Researcher: The target is an Xcc1710-like domain-containing protein, with the sequence MPLNQEHPDYTYALRAADGRHAKVNEQILQQSFILMPDELVEHWPVPSLGQLQPAHMDAVLALNPAVILLGTGERQQFPSTDVLAACLTRGIGLEAMTNAAAARTYNVLASEGRRVALAMIVGG

The starting minibinder is GEEERSEDEREFERIFREFQRNQFREGRRLLANNGDDEAALEQFGKNRAELWEKKLEEFLARRRQ

Here is the predicted structure of the unmutated complex.
Amino acid sequence: MPLNQEHPDYTYALRAADGRHAKVNEQILQQSFILMPDELVEHWPVPSLGQLQPAHMDAVLALNPAVILLGTGERQQFPSTDVLAACLTRGIGLEAMTNAAAARTYNVLASEGRRVALAMIVGG
Amino acid sequence: GEEERSEDEREFERIFREFQRNQFREGRRLLANNGDDEAALEQFGKNRAELWEKKLEEFLARRRQ
């Protein structure tokens, strides 16, 4: 891994992620969460992609991100048009990918000082 | 060194910004023309995820060399 997650320039590094667990620094998360380089919201009430509604994005958008990464678990999936619209109307892009891909993308963007928000669906 | 990694990071950022601009253009077009078409939405997301994962892997592979 060319990205150095042992000595980050930001507070929260995503050390591992799959559909059931994520390791943020030394903390294991088993429920969906929102992560910014300098803030962790441990409880995001979205247990599965099928339950994701536009209103759930309010918590993510309130963090004023430049881009949103949506981790959809073990398989890549895309949320409803309503969810996409909630982000795009605010001028904020939404990219949906597996949790593993989202973790890698988050770490690169955070290391570059970008205001990336990772909304990761875990458990299910 | 640092300058080499910084150049790779700036290139990655340019690629990502262009990728985001494309999402705004294509995403708004999708919503305007195909807002109720779940298959088009799914294909939109799949195409973007595949393209992004390819670009990310290419970026990471270069840094290993």
């Amino acid at each position: 891994m060319p990205l150095n997650q042992e000595h980050p320039d930001y507070t929260y590094a995503l050390r591992a992620a799959d559909g059931r667990h994520a390791k943020v620094n030394e903390q294991i998360l088993q429920q969906s969460f929102i992560l910014m380089p300098d803030e962790l919201v441990e409880h995001w009430p979205v247990p599965s992609l099928g339950q994701l509604q536009p209103a759930h994005m309010d918590a993510v958008l309130a963090l004023n991100p430049a881009v949103i990464l949506l981790g959809t678990g073990e398989r890549q999936q895309f949320p409803s048009t309503d969810v996409l619209a909630a982000c795009l109307t605010r001028g904020i892009g939404l990219e949906a990918m597996t949790n593993a891909a989202a973790a890698r993308t988050y770490n690169v963007l955070a290391s570059e000082g970008r205001r990336v928000a990772l909304a990761m669906i875990v458990g299910g | 060194g640092e300058e080499e990694r910084s150049e790779d990071e700036r290139e990655f950022e340019r690629i990502f910004r262009e990728f985001q601009r494309n999402q705004f253009r294509e995403g708004r077009r999708l919503l305007a023309n195909n807002g109720d078409d779940e298959a088009a939405l799914e294909q939109f997301g799949k195409n973007r995820a595949e393209l992004w994962e390819k670009k990310l892997e290419e970026f990471l592979a270069r840094r290993r060399q």

Modeller: All structures and binding outcomes here are computed predictions, with no experimental measurements behind them.

Researcher: Does G45Q/A49G weaken the binder's interaction with the target?

Modeller: No, the predicted interaction is essentially unaffected. In the binder's second helix, G45 makes a backbone hydrogen bond to target Q76. Glutamine instead reaches target F78, P79 and L84 and bonds to the P79 backbone, while G49 nearly loses alanine's contact with Q76. Gains and losses may cancel, and the starting design remains the running best.

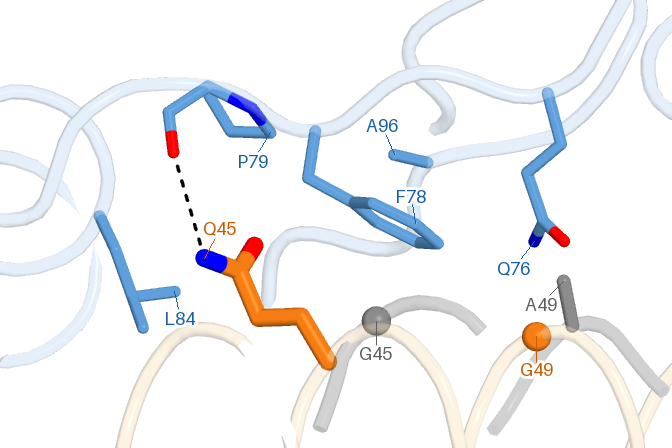
G45Q/A49G beside target Q76, F78, P79 and L84, with old side chains gray, new ones orange and target residues blue. These views use one predicted model apiece and draw its polar contacts as dashes; the text follows the consensus of the predictions, so the two can differ.

Researcher: What does R28Q/G45Q do to affinity?

Modeller: It leaves predicted affinity about the same. Q45 makes those same contacts, and Q28, in the first helix, bonds to the backbone of target L88, which arginine only grazes. But the binder shifts, and its Q20 loses a hydrogen bond to the target A66 backbone. Neither mutation is kept.

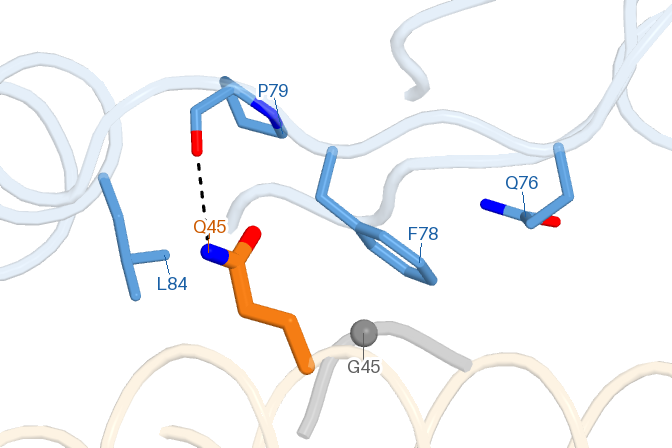
G45Q with target Q76, F78, P79 and L84.

Researcher: Weaker or stronger: the binder with E13T/G45Q?

Modeller: Stronger, by prediction. In the first helix, position 13 trades a salt bridge with target R114 for contact with target L109 and E112. Q45 again bonds to the P79 backbone, and the binder settles with its F16 against target L69 and E95. Threonine may allow a closer fit, though neither mutation is isolated. This becomes the running best.

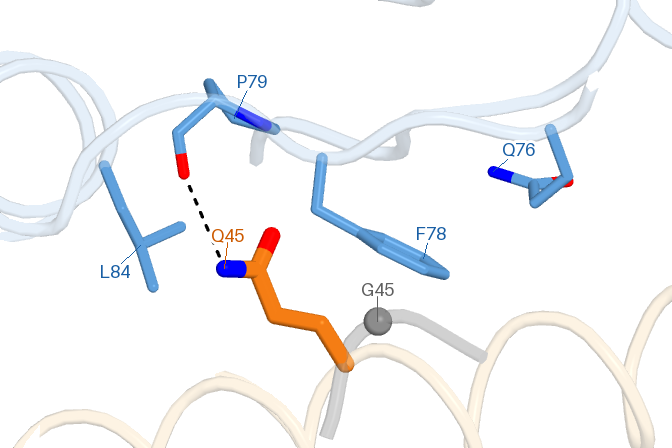
G45Q near target Q76, F78, P79 and L84.

Researcher: Is R28Q on its own a gain-of-affinity mutation?

Modeller: No, it reduces predicted affinity. Arginine only brushes target L88 and G91, whereas glutamine hydrogen-bonds to the L88 backbone, so the contacts don't explain the loss. R28 stays.

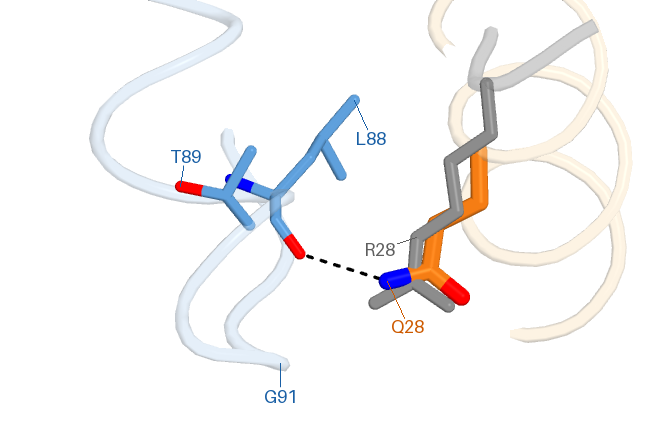
R28Q with target L88, T89 and G91.

Researcher: Does F19K/Q20D weaken the interaction?

Modeller: Yes, it is predicted to weaken it greatly. In the running best, F19 and Q20 on the first helix rest against target strand residues E95 and V67, respectively. The variant cannot be placed reliably, so its contacts are unknown. Burying new charges against that partly hydrophobic surface may be costly. It is discarded.

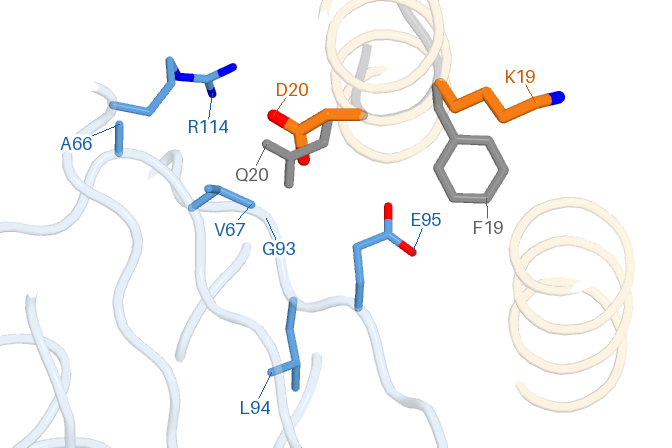
F19K/Q20D with target A66, V67, E95 and their neighbours.

Researcher: What does L41M/Q45A do to affinity?

Modeller: It reduces predicted affinity, and the binding position again becomes uncertain. On the second helix, L41 lies against target T81, and Q45 against target F78 and P79. Alanine is probably too short to reach as far, but the more flexible methionine could also be responsible. Both are dropped.

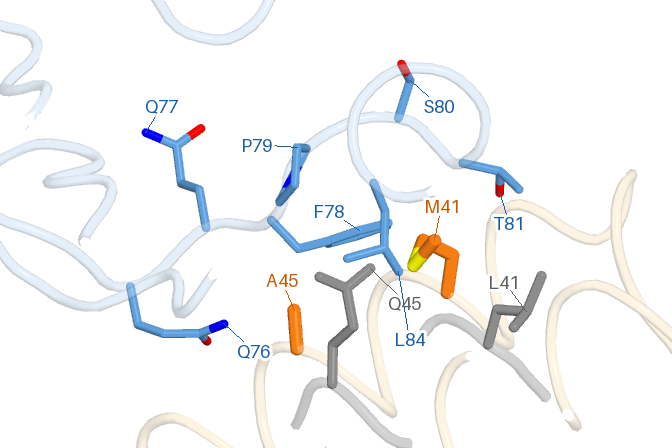
L41M/Q45A with target Q76 through T81 and L84.

Researcher: Weaker or stronger with F12I/F19Y?

Modeller: Weaker, as modelled. F12 covers T105 and V108 on a target helix, while the shorter isoleucine hardly reaches V108. Y19 keeps little of phenylalanine's contact with target E95, and binder Q45 loses its bond to the P79 backbone. Either mutation could loosen the fit, and neither is kept.

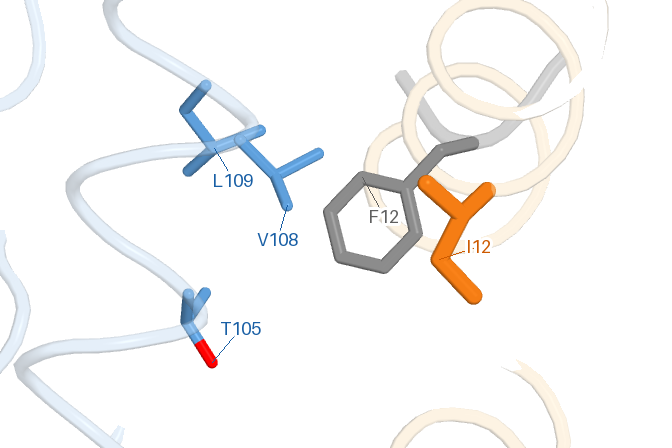
F12I with target T105, V108 and L109.

Researcher: Is F24S/E26Q a gain-of-affinity change?

Modeller: No, predicted affinity falls. F24, in the first helix, covers target L88 and the G91–G93 loop, which small, polar serine only skims. Position 26 has no lasting target contact with either residue, so lost hydrophobic contact at 24 is the likelier cause. The running best stands.

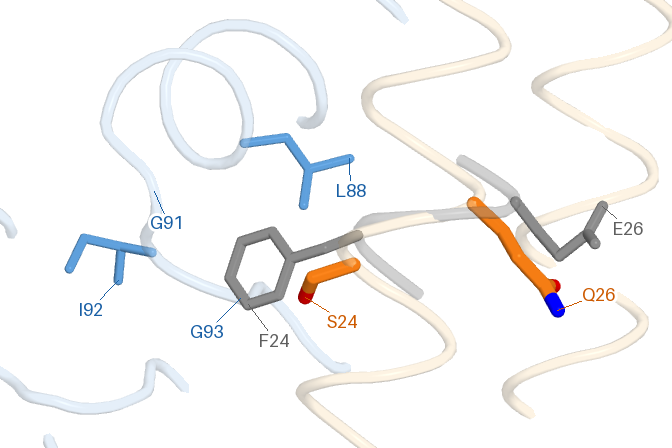
F24S/E26Q with target L88, G91, I92 and G93.

Researcher: Does F24V weaken the interaction?

Modeller: No, the predicted interaction tightens a great deal. Valine keeps only the contact with target G91, but binder Q23 now settles against target G93 and L94, and binder R28 against L88. A compact hydrophobic residue seems to let its neighbours approach while still covering the loop, as serine apparently cannot. This is the new running best.

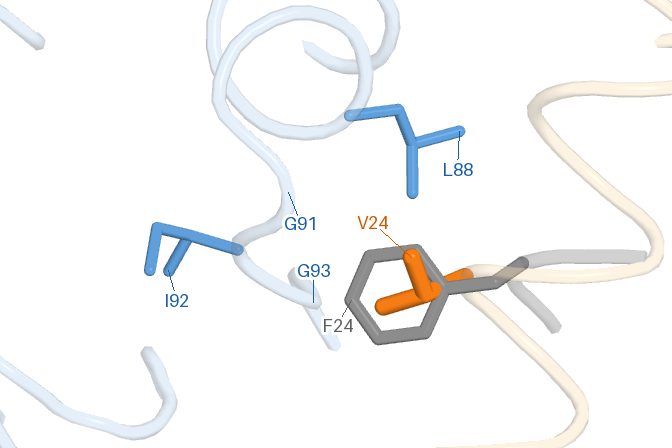
F24V with target L88, G91, I92 and G93.

Researcher: What does E2F/A49S do to affinity?

Modeller: It sharply reduces predicted affinity. Position 2, at the start of the first helix, stays clear of the target. S49 keeps alanine's contacts with target Q76 and F78 and adds hydrogen bonds to Q76 and the target A96 backbone. Binder F59 loses target V108, but that hardly explains so large a drop. The variant is set aside.

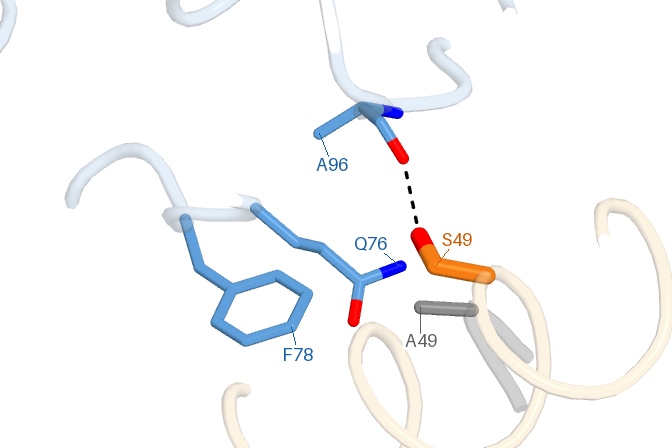
A49S with target Q76, F78 and A96.

Researcher: Weaker or stronger with R17E/K46R?

Modeller: Predicted to be stronger. R17, in the first helix, puts a positive charge beside target R114, and glutamate turns that repulsion into a salt bridge. Position 46, in the second helix, rests on target F78 as either lysine or arginine. The charge reversal is the plausible cause, though it isn't isolated. Both join the running best.

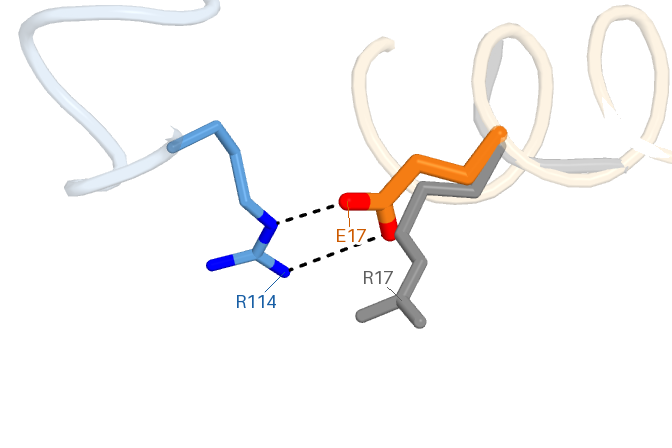
R17E with target R114.

Researcher: Is V24L/R28E/E38G a gain-of-affinity change?

Modeller: No, predicted affinity is about unchanged. L24 adds target I92 to valine's contact with G91. However, E28 largely gives up arginine's contact with target L88, and G38, in the second helix, mostly loses glutamate's contact with target T81. These may offset each other, and none is carried forward.

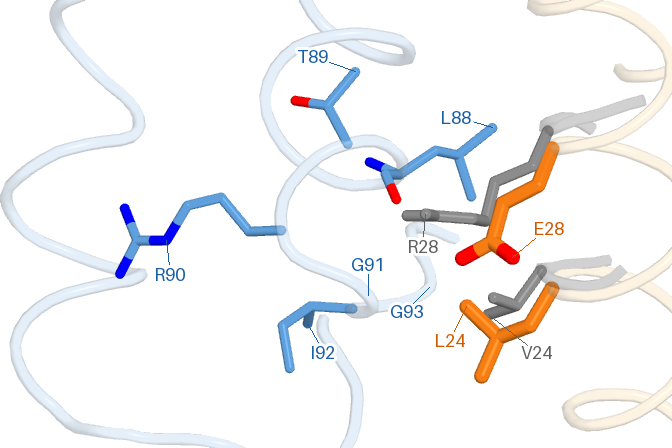
V24L/R28E with target L88 through G93.

Researcher: Does F19L weaken the interaction?

Modeller: Yes, it weakens the predicted interaction. The phenyl ring lies against target E95, while leucine makes no sustained contact. Binder Q20 also loses its hydrogen bond to E95, and binder Q23 its contacts with target L88 and G93. The ring appears to steady this stretch of helix, so F19 stays.

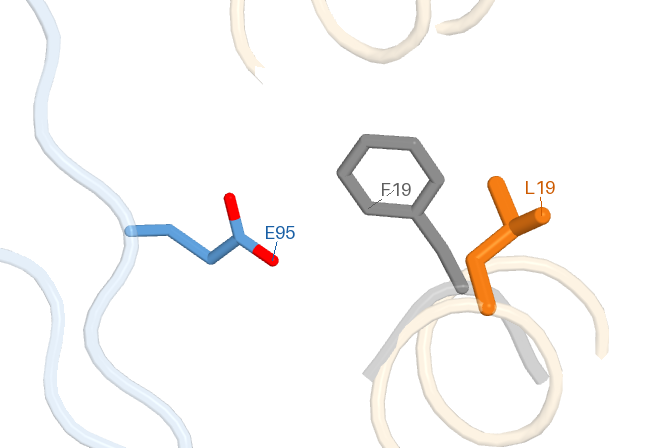
F19L with target E95.

Researcher: What does F12N/Q20V/Q23Y do to affinity?

Modeller: It raises predicted affinity. N12 exchanges contact with target T105 and V108 for a hydrogen bond to target E112. V20 loses glutamine's bond to E95 but stays against target V67, a good hydrophobic match. Y23 spreads its ring over target L88, G93, L94 and E95, keeping the bond to the L94 backbone while giving up glutamine's bond to E95. The binder shifts, bringing its T13 and F16 to target R114. No mutation can be credited alone, and all enter the running best.

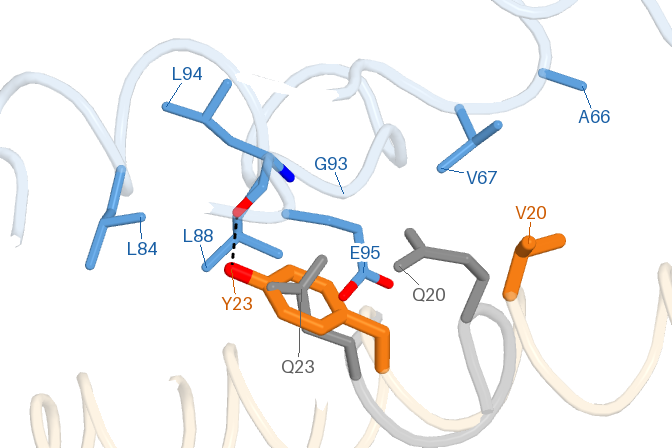
Q20V/Q23Y with target V67, L88, G93, L94 and E95.

Researcher: Weaker or stronger with S6Q/E53D?

Modeller: Neither, in the prediction. Position 6, early in the first helix, stays off the target. In the second helix, D53 preserves glutamate's salt bridge with target R104, suggesting that either acid can serve. The running best is unchanged.

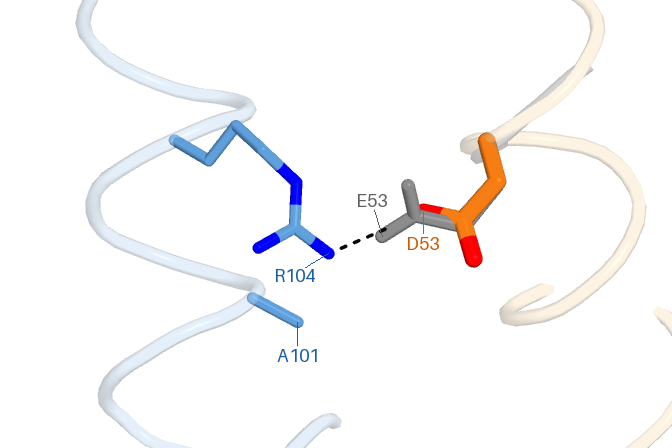
E53D with target A101 and R104.

Researcher: Is S6Q/R48A a gain-of-affinity change?

Modeller: No, predicted affinity drops steeply. R48, in the second helix, forms a salt bridge with target E95, which alanine can scarcely reach. Binder N12 also loses its bond to target E112, and binder Y23 its contact with L88. Q6 again stays off the target and is tolerated alongside E53D, so losing the arginine is the likely cause. Neither mutation is kept.

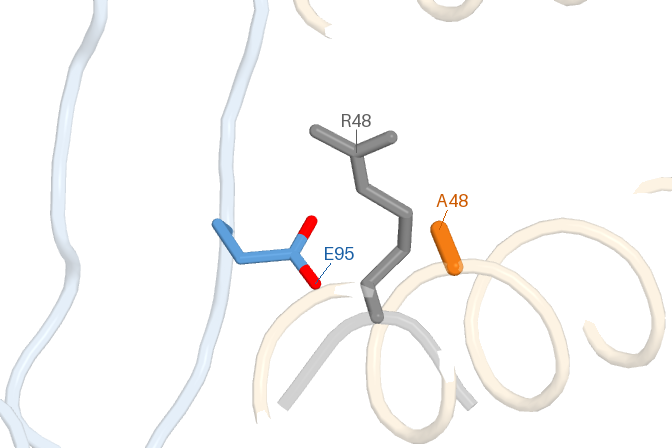
R48A with target E95.

Researcher: Does G35V/Q45L weaken the interaction?

Modeller: No, the predicted interaction is essentially unaffected. Position 35, in the loop between the helices, only grazes target T81 either way. L45 keeps the contacts with target Q76 and F78, and swaps glutamine's bond to the target L94 backbone for contact with target L84. Hydrophobic contact may compensate for the lost bond. The running best stands.

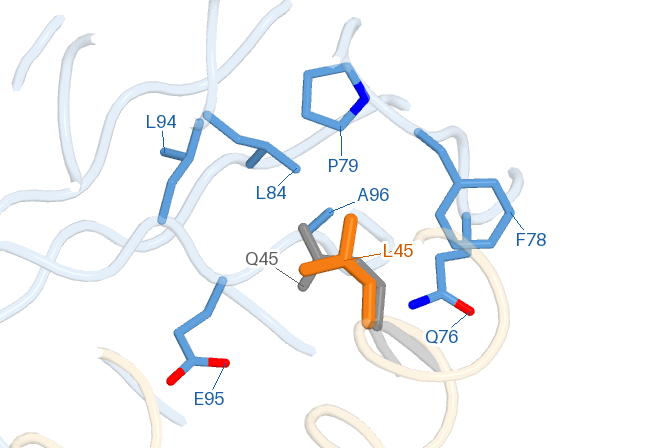
G35V/Q45L shown at position 45, with target Q76, F78, L84 and L94.

Researcher: Which design is best overall?

Modeller: The one carrying F12N/E13T/R17E/Q20V/Q23Y/F24V/G45Q/K46R. It is predicted to bind far better than the start, with a confidently modelled interface. Its sequence is GEEERSEDERENTRIFEEFVRNYVREGRRLLANNGDDEAALEQFQRNRAELWEKKLEEFLARRRQ

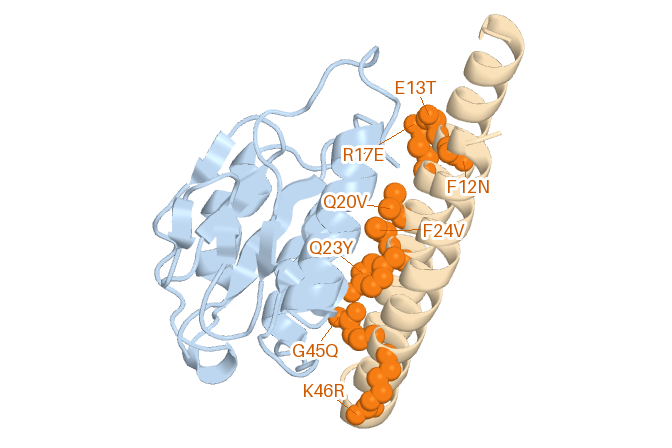
The final complex, with the target pale blue, the binder pale orange and side chains that differ from the start as orange spheres.

Researcher: What does this target want from a binder?

Modeller: On the first helix, the predictions favor hydrophobic cover for the target's strands and adjoining loop: F16 and V20 against target V67, Y23 along target G93 to E95, and a compact hydrophobic residue such as valine at 24. They also favor keeping F19 and R28, although F19 makes no clear contact in the final model. Polar N12 and T13 suit target E112 and R114, and an acid appears preferable to arginine at 17.

On the second helix, they favor R48 paired with target E95, an acid at 53 facing target R104, and glutamine or leucine at 45 against target F78. Binder W52, L56, F59 and L60 cover the target helix around T105, V108 and L109, though no variant changes them.

They disfavor leucine at 19, glutamine at 28 and, judging from combined mutations, new charges at 19 and 20, serine at 24, alanine at 45 or 48, and the E2F/A49S pair. Extra hydrogen bonds alone are no guide to stronger predicted binding.